Scientist: The target is a GIY-YIG domain-containing protein from Pseudomonadota.

Target sequence: MELTMKNPTVENLKVLTQEFFSLHWNAVLLGSDYPEWSDIYEFTGSMPNHDKQGVYAFVKNGVVTYIGVGASSNGTGRYAGHGLGKRFQSYSKVVDGRHVPTDPRLVDAGAMITIGFKPEQSYLAYALEMFLIGKMSTEHNINRPSK

Starting nanobody, numbered sequentially: QVQLVESGGGLVQAGGSLRLSCAVSGRTSSINLTGWFRQAPGKEREFVAGIVKYAGTTYVADSAKGRFTISRDNAKNSVYLQMDSLKPEDTALYYCAAATIVRLELIDSPSGYDYWGQGTQVTVSS

Backbone model:
């Protein structure tokens, strides 16, 4: 059975997300319902979770190619101006009703899935992003600049 | 404070089918991983199949791939192992196991599981 963390499949992403929640989601305080990864978004219409802070992943042929976050770094939990939709706008443009990536690191990165947090839970978005990046070796995250 | 009770074992001829059930009770909201292991006489306990609660992802050992299916019924707090095309080498005591913490690299290891049932015997005659 293939369980290696170096195999960056969508299935491993989902199990690692469940691992993160099993370790760090306090159901007594936050409720028992975890956020879920969206269906595949192929850049037509509204992005799933666009109005939330959260994590996004690019997926090509069942492989996760990039993981990133759309969240406030100041800890406010507010998603206006800092959410997943705003983050995606910074590296895409609209052509014939379809969002087209313009960031050279993400051209050819594939389709997208997202997971969004309620405002009071949005601090977990950065933690989840870092957990996933630390557990998976994606094509476009390996050379990611340090902040 | 989690109890696991297996049922559905028995004697079946090669090529036949059985469905094992694992009823989970107690503090079930904390359980995030459930799996099936088996142990034949003189052998170590080996992984058969597992299911991650919220992700829904399933894992099946190579020896059972294509023949066994694990599934979960959230309403009944039960996990099932459908066993088709049974072979004499599937003869074993089958254990249900559960864990609070999911660790991807330990899904196929007994050390990844905190709670264990007493087992149900499956005997496959040739």
């Amino acid at each position: 059975m293939e369980l290696t963390m170096k195999n960056p499949t969508v299935e491993n992403l989902k199990v690692l997300t469940q691992e993160f929640f099993s370790l760090h989601w306090n159901a007594v305080l936050l409720g028992s319902d975890y956020p879920e990864w969206s269906d595949i978004y192929e850049f037509t219409g509204s992005m799933p979770n666009h109005d939330k802070q959260g994590v996004y992943a690019f997926v090509k042929n069942g492989v996760v190619t990039y993981i990133g976050v759309g969240a406030s770094s100041n800890g406010t939990g507010r998603y206006a101006g800092h959410g997943l939709g705003k983050r995606f706008q910074s590296y895409s443009k609209v052509v014939d009703g379809r969002h087209v990536p313009t960031d050279p690191r993400l051209v050819d990165a594939g389709a997208m899935i997202t997971i969004g947090f309620k405002p009071e839970q949005s601090y977990l978005a950065y933690a989840l992003e870092m957990f996933l990046i630390g557990k998976m070796s994606t094509e476009h995250n390996i050379n990611r600049p340090s902040k | 404070q989690v109890q696991l009770v297996e049922s559905g074992g028995g004697l079946v001829q090669a090529g036949g089918s059985l469905r094992l059930s694992c009823a989970v009770s107690g503090r079930t909201s904390s359980i995030n991983l459930t799996g099936w292991f088996r142990q034949a006489p003189g052998k170590e306990r080996e992984f058969v199949a597992g299911i991650v609660k919220y992700a829904g992802t399933t894992y099946v050992a190579d020896s059972a791939k294509g023949r066994f299916t694990i599934s979960r019924d959230n309403a009944k707090n039960s996990v099932y192992l459908q066993m088709d095309s049974l072979k004499p080498e599937d003869t074993a005591l089958y254990y249900c196991a559960a864990a609070t913490i999911v660790r991807l690299e330990l899904i196929d290891s007994p050390s990844g599981y905190d709670y264990w049932g007493q087992g149900t015997q499956v005997t496959v005659s040739s």

Colleague: All structures and effects here come from computation, not experiment.

Scientist: The first mutant is Tyr59Arg/Ile101Met. Tyr59 in CDR2 rests against target Met1, Leu3 and Val15, and Ile101 in CDR3 against target Leu23. Is binding tightened or loosened?

Colleague: Loosened, by the look of the prediction, with no reliable pose. Arginine may suit that greasy patch poorly, but either edit could be responsible.

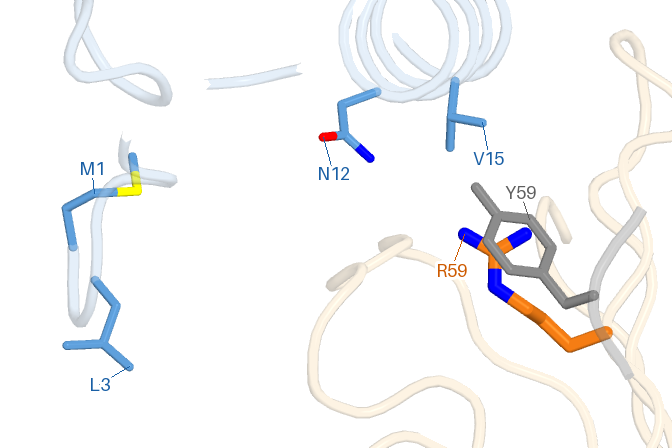
Tyr59Arg near target Met1, Leu3 and Val15, with the old side chain gray, the new orange and the target blue. Throughout, dashed lines are the polar contacts of just the one model drawn; the text counts only contacts that most of the models share.

Scientist: Take Tyr54Val/Thr57Ala/Tyr59Arg, all in CDR2. Tyr54 touches target Gln18 and Tyr34, while Thr57 hydrogen-bonds to target Glu11 and meets Val15. Is this expected to enhance or reduce affinity?

Colleague: Expected to reduce it. The docking is uncertain, and Arg59 again has company, so blame can't be assigned.

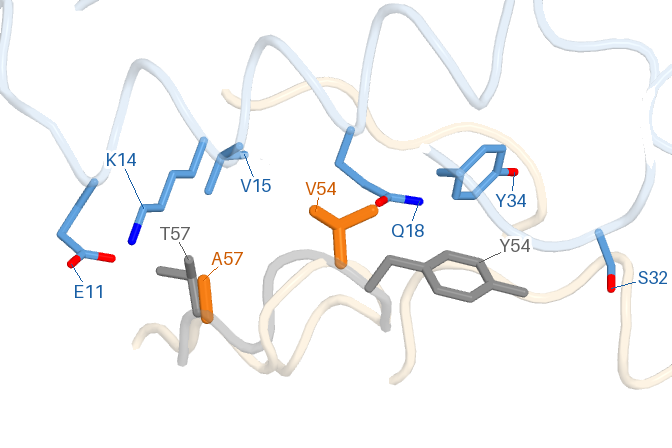
Tyr54Val/Thr57Ala overlaid on the earlier pose, near target Glu11, Val15, Gln18 and Tyr34.

Scientist: In Asn32Val/Arg103Ser/Ile107Tyr, CDR1's Asn32 hydrogen-bonds to target Gln18 and touches Ser22. In CDR3, Arg103 grazes target Glu19 and Ile107 grazes Val15. What happens to the bound state?

Colleague: It is predicted to be destabilised, with no clear placement. Valine's side chain can't make that hydrogen bond, which may contribute.

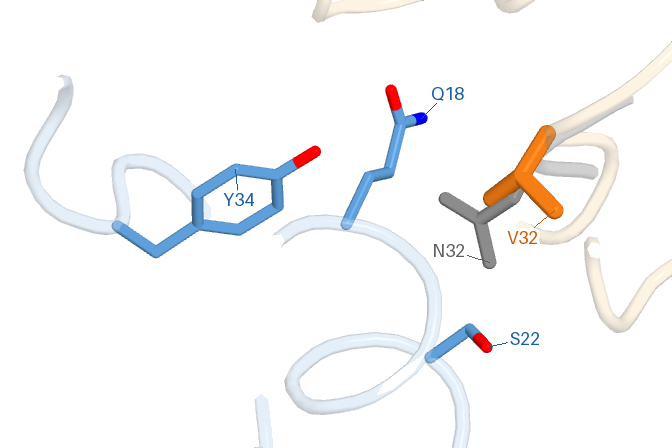
Asn32Val beside target Gln18, Ser22 and Tyr34.

Scientist: Does Tyr54Met/Arg103Asn hurt or help? It replaces the ring against target Tyr34 and the positive charge near target Glu19.

Colleague: It hurts in the model, and the pose is doubtful. The two effects can't be separated.

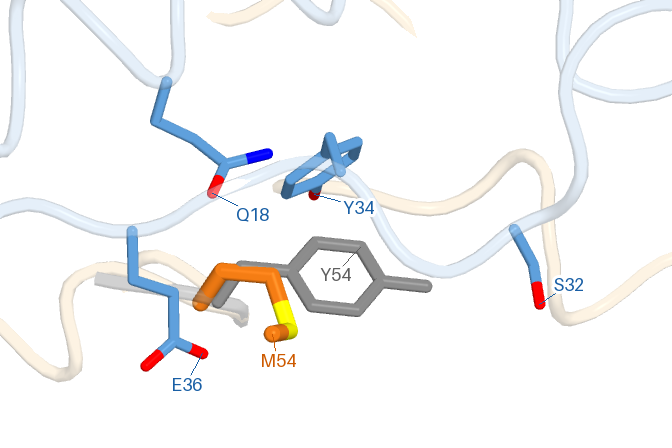
Tyr54Met near target Gln18, Tyr34 and Glu36.

Scientist: Arg103Asn/Asp108Arg also changes CDR3's Asp108, which touches target Met1. Where does it land relative to the running best?

Colleague: Below it in predicted binding, without a dependable pose. Losing arginine near the target's acidic Glu19 is one possible cause.

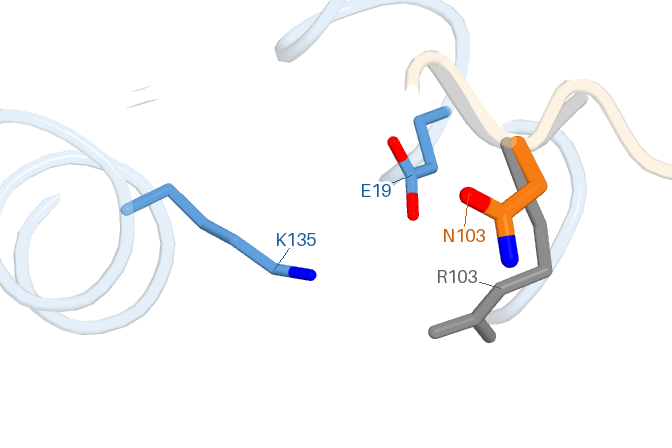
Arg103Asn overlaid on the earlier pose, with target Glu19 and Lys135.

Scientist: Arg103Leu/Glu105Asn also replaces CDR3's Glu105, whose negative charge sits close to target Glu19. Does that make a weaker binder?

Colleague: Yes, a weaker one is predicted, its placement unresolved. Any relief of repulsion may be outweighed by losing Arg103. The starting design remains the running best.

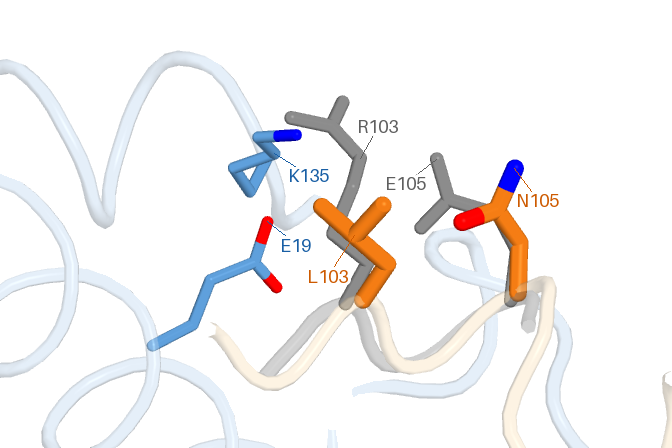
Arg103Leu/Glu105Asn overlaid on the earlier pose, with target Glu19 and Lys135.

Scientist: Tyr54Leu/Tyr59Phe changes the tyrosines facing target Gln18 and Tyr34, and target Met1, Leu3 and Val15, respectively. Tightened or loosened?

Colleague: Tightened, the prediction suggests, and both edits carry forward. Both positions keep those contacts, and Leu54 adds a backbone hydrogen bond to target Gln18. A smaller side chain may let the loop settle closer, though Phe59 could contribute too.

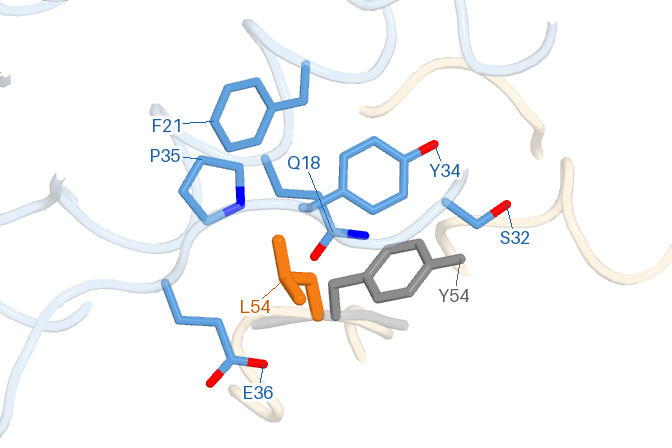
Tyr54Leu among target Gln18, Phe21, Tyr34 and Glu36.

Scientist: Next is Leu54Lys/Arg103Tyr/Leu104His. Leu54 lies against target Gln18 and Tyr34, and Arg103 against Glu19. CDR3's Leu104 touches target Asn12, Val15 and Leu16, its backbone bonding to Glu19. Enhancing or reducing?

Colleague: Expected to be strongly reducing, with no credible pose. Two leucines give way to polar side chains, plausibly spoiling hydrophobic packing.

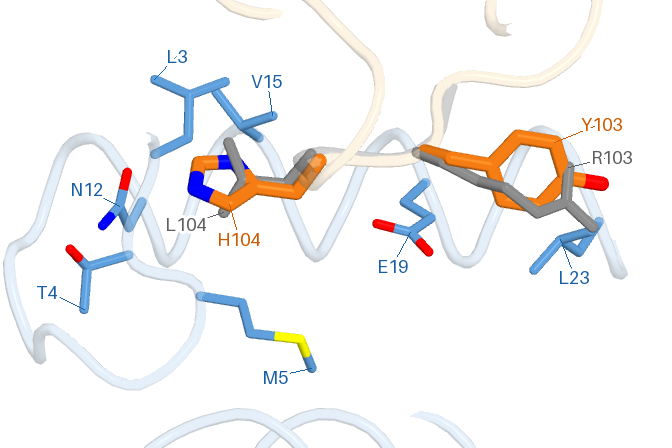
Arg103Tyr/Leu104His overlaid on the earlier pose, near target Asn12, Val15 and Glu19.

Scientist: Thr57Gly removes a side chain that now leans on target Val15. How would you characterise its impact on the bound state?

Colleague: It is greatly stabilised in the model, making this the running best. Gly57 only brushes target Glu11, Lys14 and Val15, but binder Asn32 gains packing with target Gln18 and Tyr34, and a hydrogen bond to Tyr34. Binder Phe47 loses target Met1, and binder Ala55 loses Lys14 and Gln18. Glycine's small size and flexibility perhaps let the nanobody reseat against the target helix.

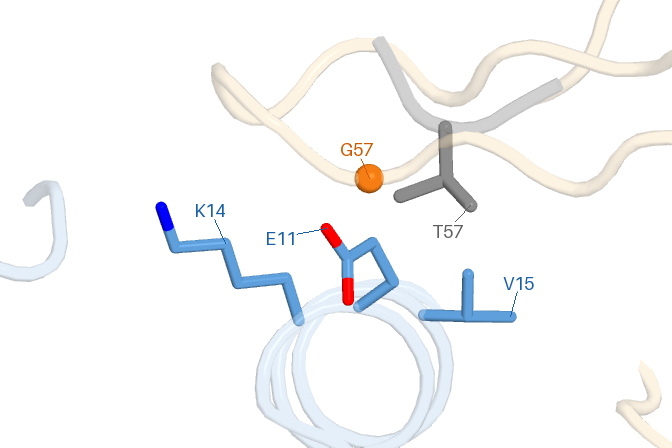
Thr57Gly beside target Glu11, Lys14 and Val15.

Scientist: Now Phe59Tyr/Asp108Glu. Phe59 only skims target Asn12 here, and Asp108 has no lasting contact. Does it hurt or help?

Colleague: It hurts predicted binding badly, leaving the pose uncertain. Such sparse contacts don't explain why.

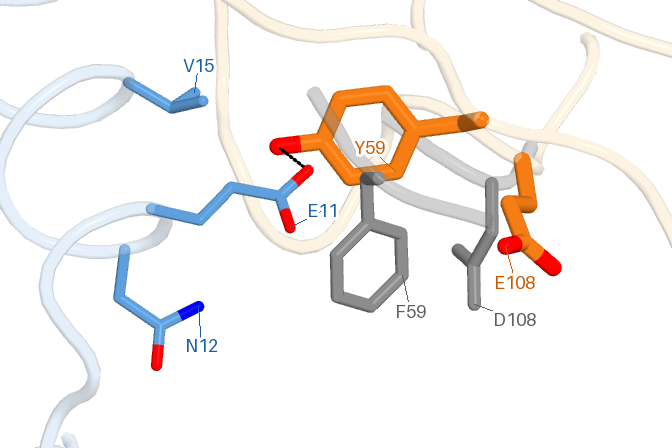
Phe59Tyr/Asp108Glu, with target Glu11, Asn12 and Val15.

Scientist: Leu54Tyr restores the original residue. Leu54 now nestles among target Thr17, Gln18, Phe21 and Tyr34, keeping its backbone bond to Gln18. Where does this land?

Colleague: Far below the running best in the prediction, with no trustworthy placement. This lone edit suggests the hollow favors a nonpolar aliphatic chain over a bulky, rigid phenol.

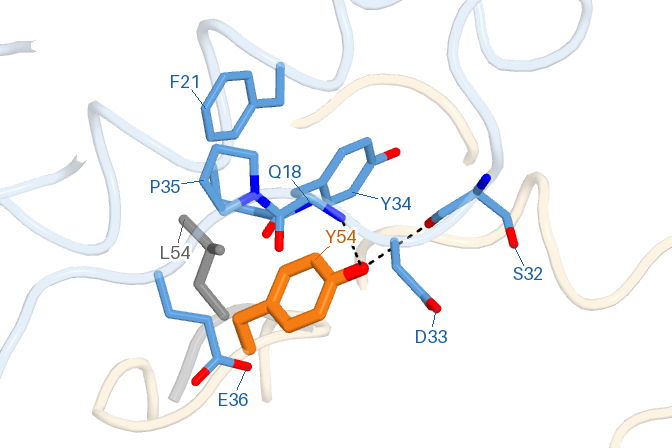
Leu54Tyr among target Gln18, Phe21, Tyr34 and Glu36.

Scientist: Val52Ser/Leu54Ala/Leu104Pro changes Leu54 again, along with CDR2's Val52, against target Val15 and Gln18, and Leu104, now against target Met5, Val15 and Leu16. Is it a weaker binder?

Colleague: Yes, far weaker by prediction, and not placed with confidence. Likely costs are lost hydrophobic bulk and proline's lack of an amide hydrogen where the backbone bonded to target Glu19.

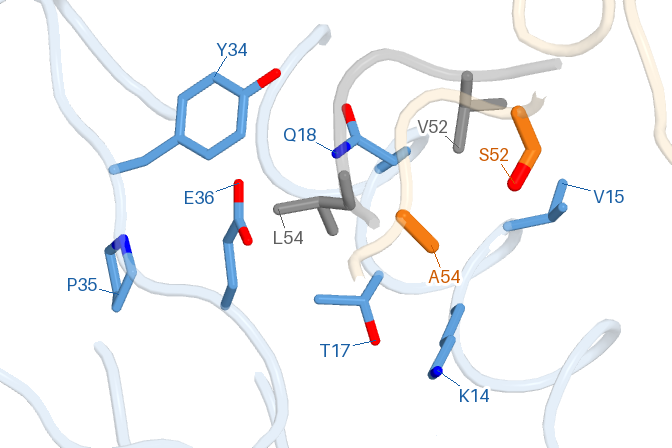
Val52Ser/Leu54Ala near target Val15, Thr17, Gln18 and Tyr34.

Scientist: Leu54Met/Phe59Tyr/Asp108Glu combines an edit in the hollow by target Phe21 and Tyr34 with the earlier pair, at positions making little or no contact. Tightened or loosened?

Colleague: Tightened, as modelled, and all three carry forward. Met54 touches target Lys14, Thr17, Phe21, Tyr34, Glu36 and Trp37, retaining the backbone bond to Gln18. Binder Ala55 gains a backbone bond to target Lys14, while binder Asn32 and Ile107 lose packing with target Tyr34 and Val15, respectively. Tyr59 and Glu108 still touch little or nothing.

That pair fared badly alone, so Met54 makes the difference here, probably because its flexible chain reaches further. Its earlier setback came with Asn103, and before Gly57.

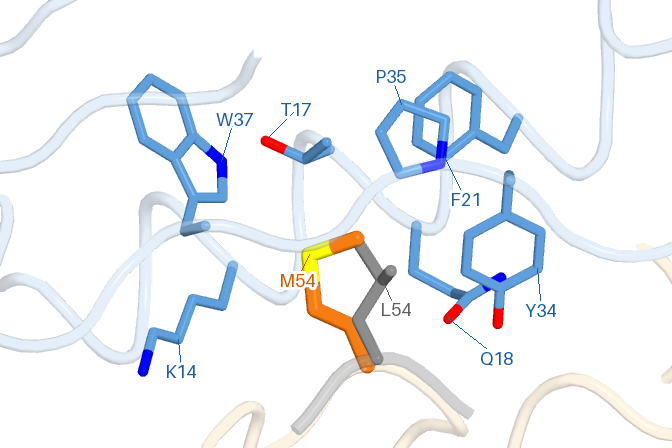
Leu54Met among target Lys14, Thr17, Phe21, Tyr34 and Trp37.

Scientist: Consider Ala55Pro/Gly56Val in CDR2. Ala55's backbone bonds to target Lys14 and Glu36, and Gly56 brushes target Glu11 and Lys14. Enhancing or reducing?

Colleague: Expected to be sharply reducing, with no settled pose. Both edits restrict the backbone, which may distort this turn.

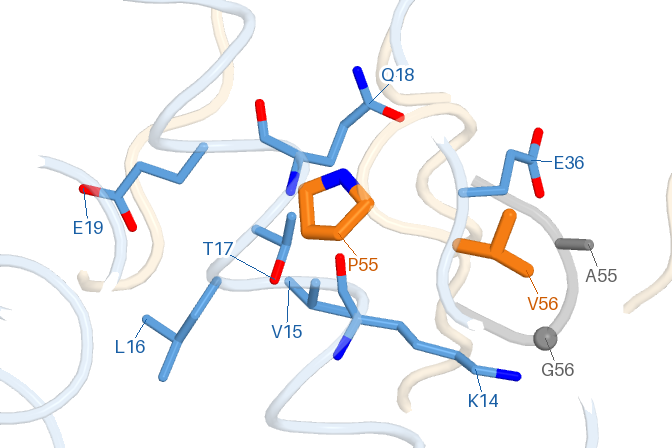
Ala55Pro/Gly56Val overlaid on the earlier pose, near target Lys14, Gln18 and Glu36.

Scientist: In Lys53Pro/Thr58Pro/Leu104Ser, CDR2's Lys53 touches target Tyr34 and bonds through its backbone to Gln18, and Thr58 grazes target Glu11 and Val15. Leu104 contacts target Met5 and Leu16. What becomes of the bound state?

Colleague: It is heavily destabilised in the model. Pro53 merely grazes target Gln18, Pro58 makes no steady contact, and binder Ala55 loses both backbone bonds. Ser104 adds a hydrogen bond to target Glu19 but gives up the hydrophobic contacts. Small packing gains elsewhere apparently can't compensate.

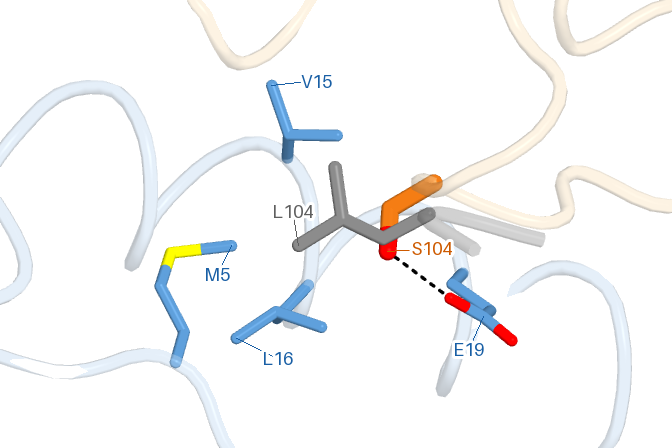
Leu104Ser near target Met5, Leu16 and Glu19.

Scientist: Which design is best overall?

Colleague: The one carrying Tyr54Met/Thr57Gly/Asp108Glu, with Tyr59 restored. It is predicted to bind far better than the start, with a confidently modelled interface.

Its sequence: QVQLVESGGGLVQAGGSLRLSCAVSGRTSSINLTGWFRQAPGKEREFVAGIVKMAGGTYVADSAKGRFTISRDNAKNSVYLQMDSLKPEDTALYYCAAATIVRLELIESPSGYDYWGQGTQVTVSS

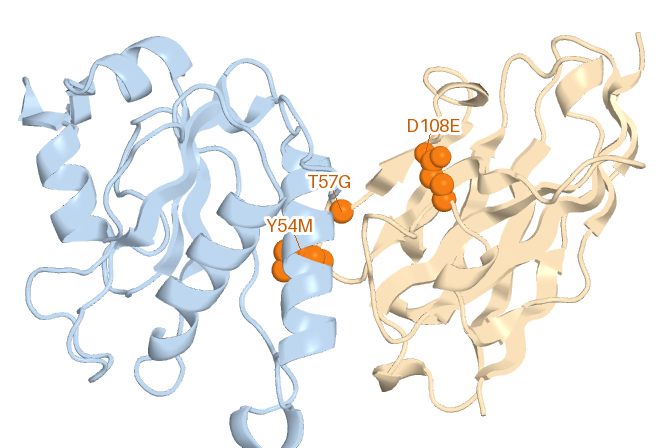
The final complex, target pale blue and binder pale orange, with side chains that differ from the start as orange spheres.

Scientist: What does this target want from a binder?

Colleague: The predictions most clearly favor glycine at binder position 57 and a flexible hydrophobe at 54, reaching target Phe21, Tyr34 and Trp37. Binder residues 53 to 55 make backbone bonds to target Lys14, Gln18 and Glu36, and polar Asn32 also bonds to Gln18.

The binder's Val52, Ile101, Val102 and Leu104 supply nonpolar packing along the target helix, with backbone bonds from the last two to target Ser22 and Glu19. Binder Glu105 forms a salt bridge with target Lys135, despite nearby Glu19.

The predictions disfavor tyrosine at 54. More tentatively, since those edits came in groups, they disfavor prolines in CDR2, polar residues at 104, arginine at 59 and replacing Arg103.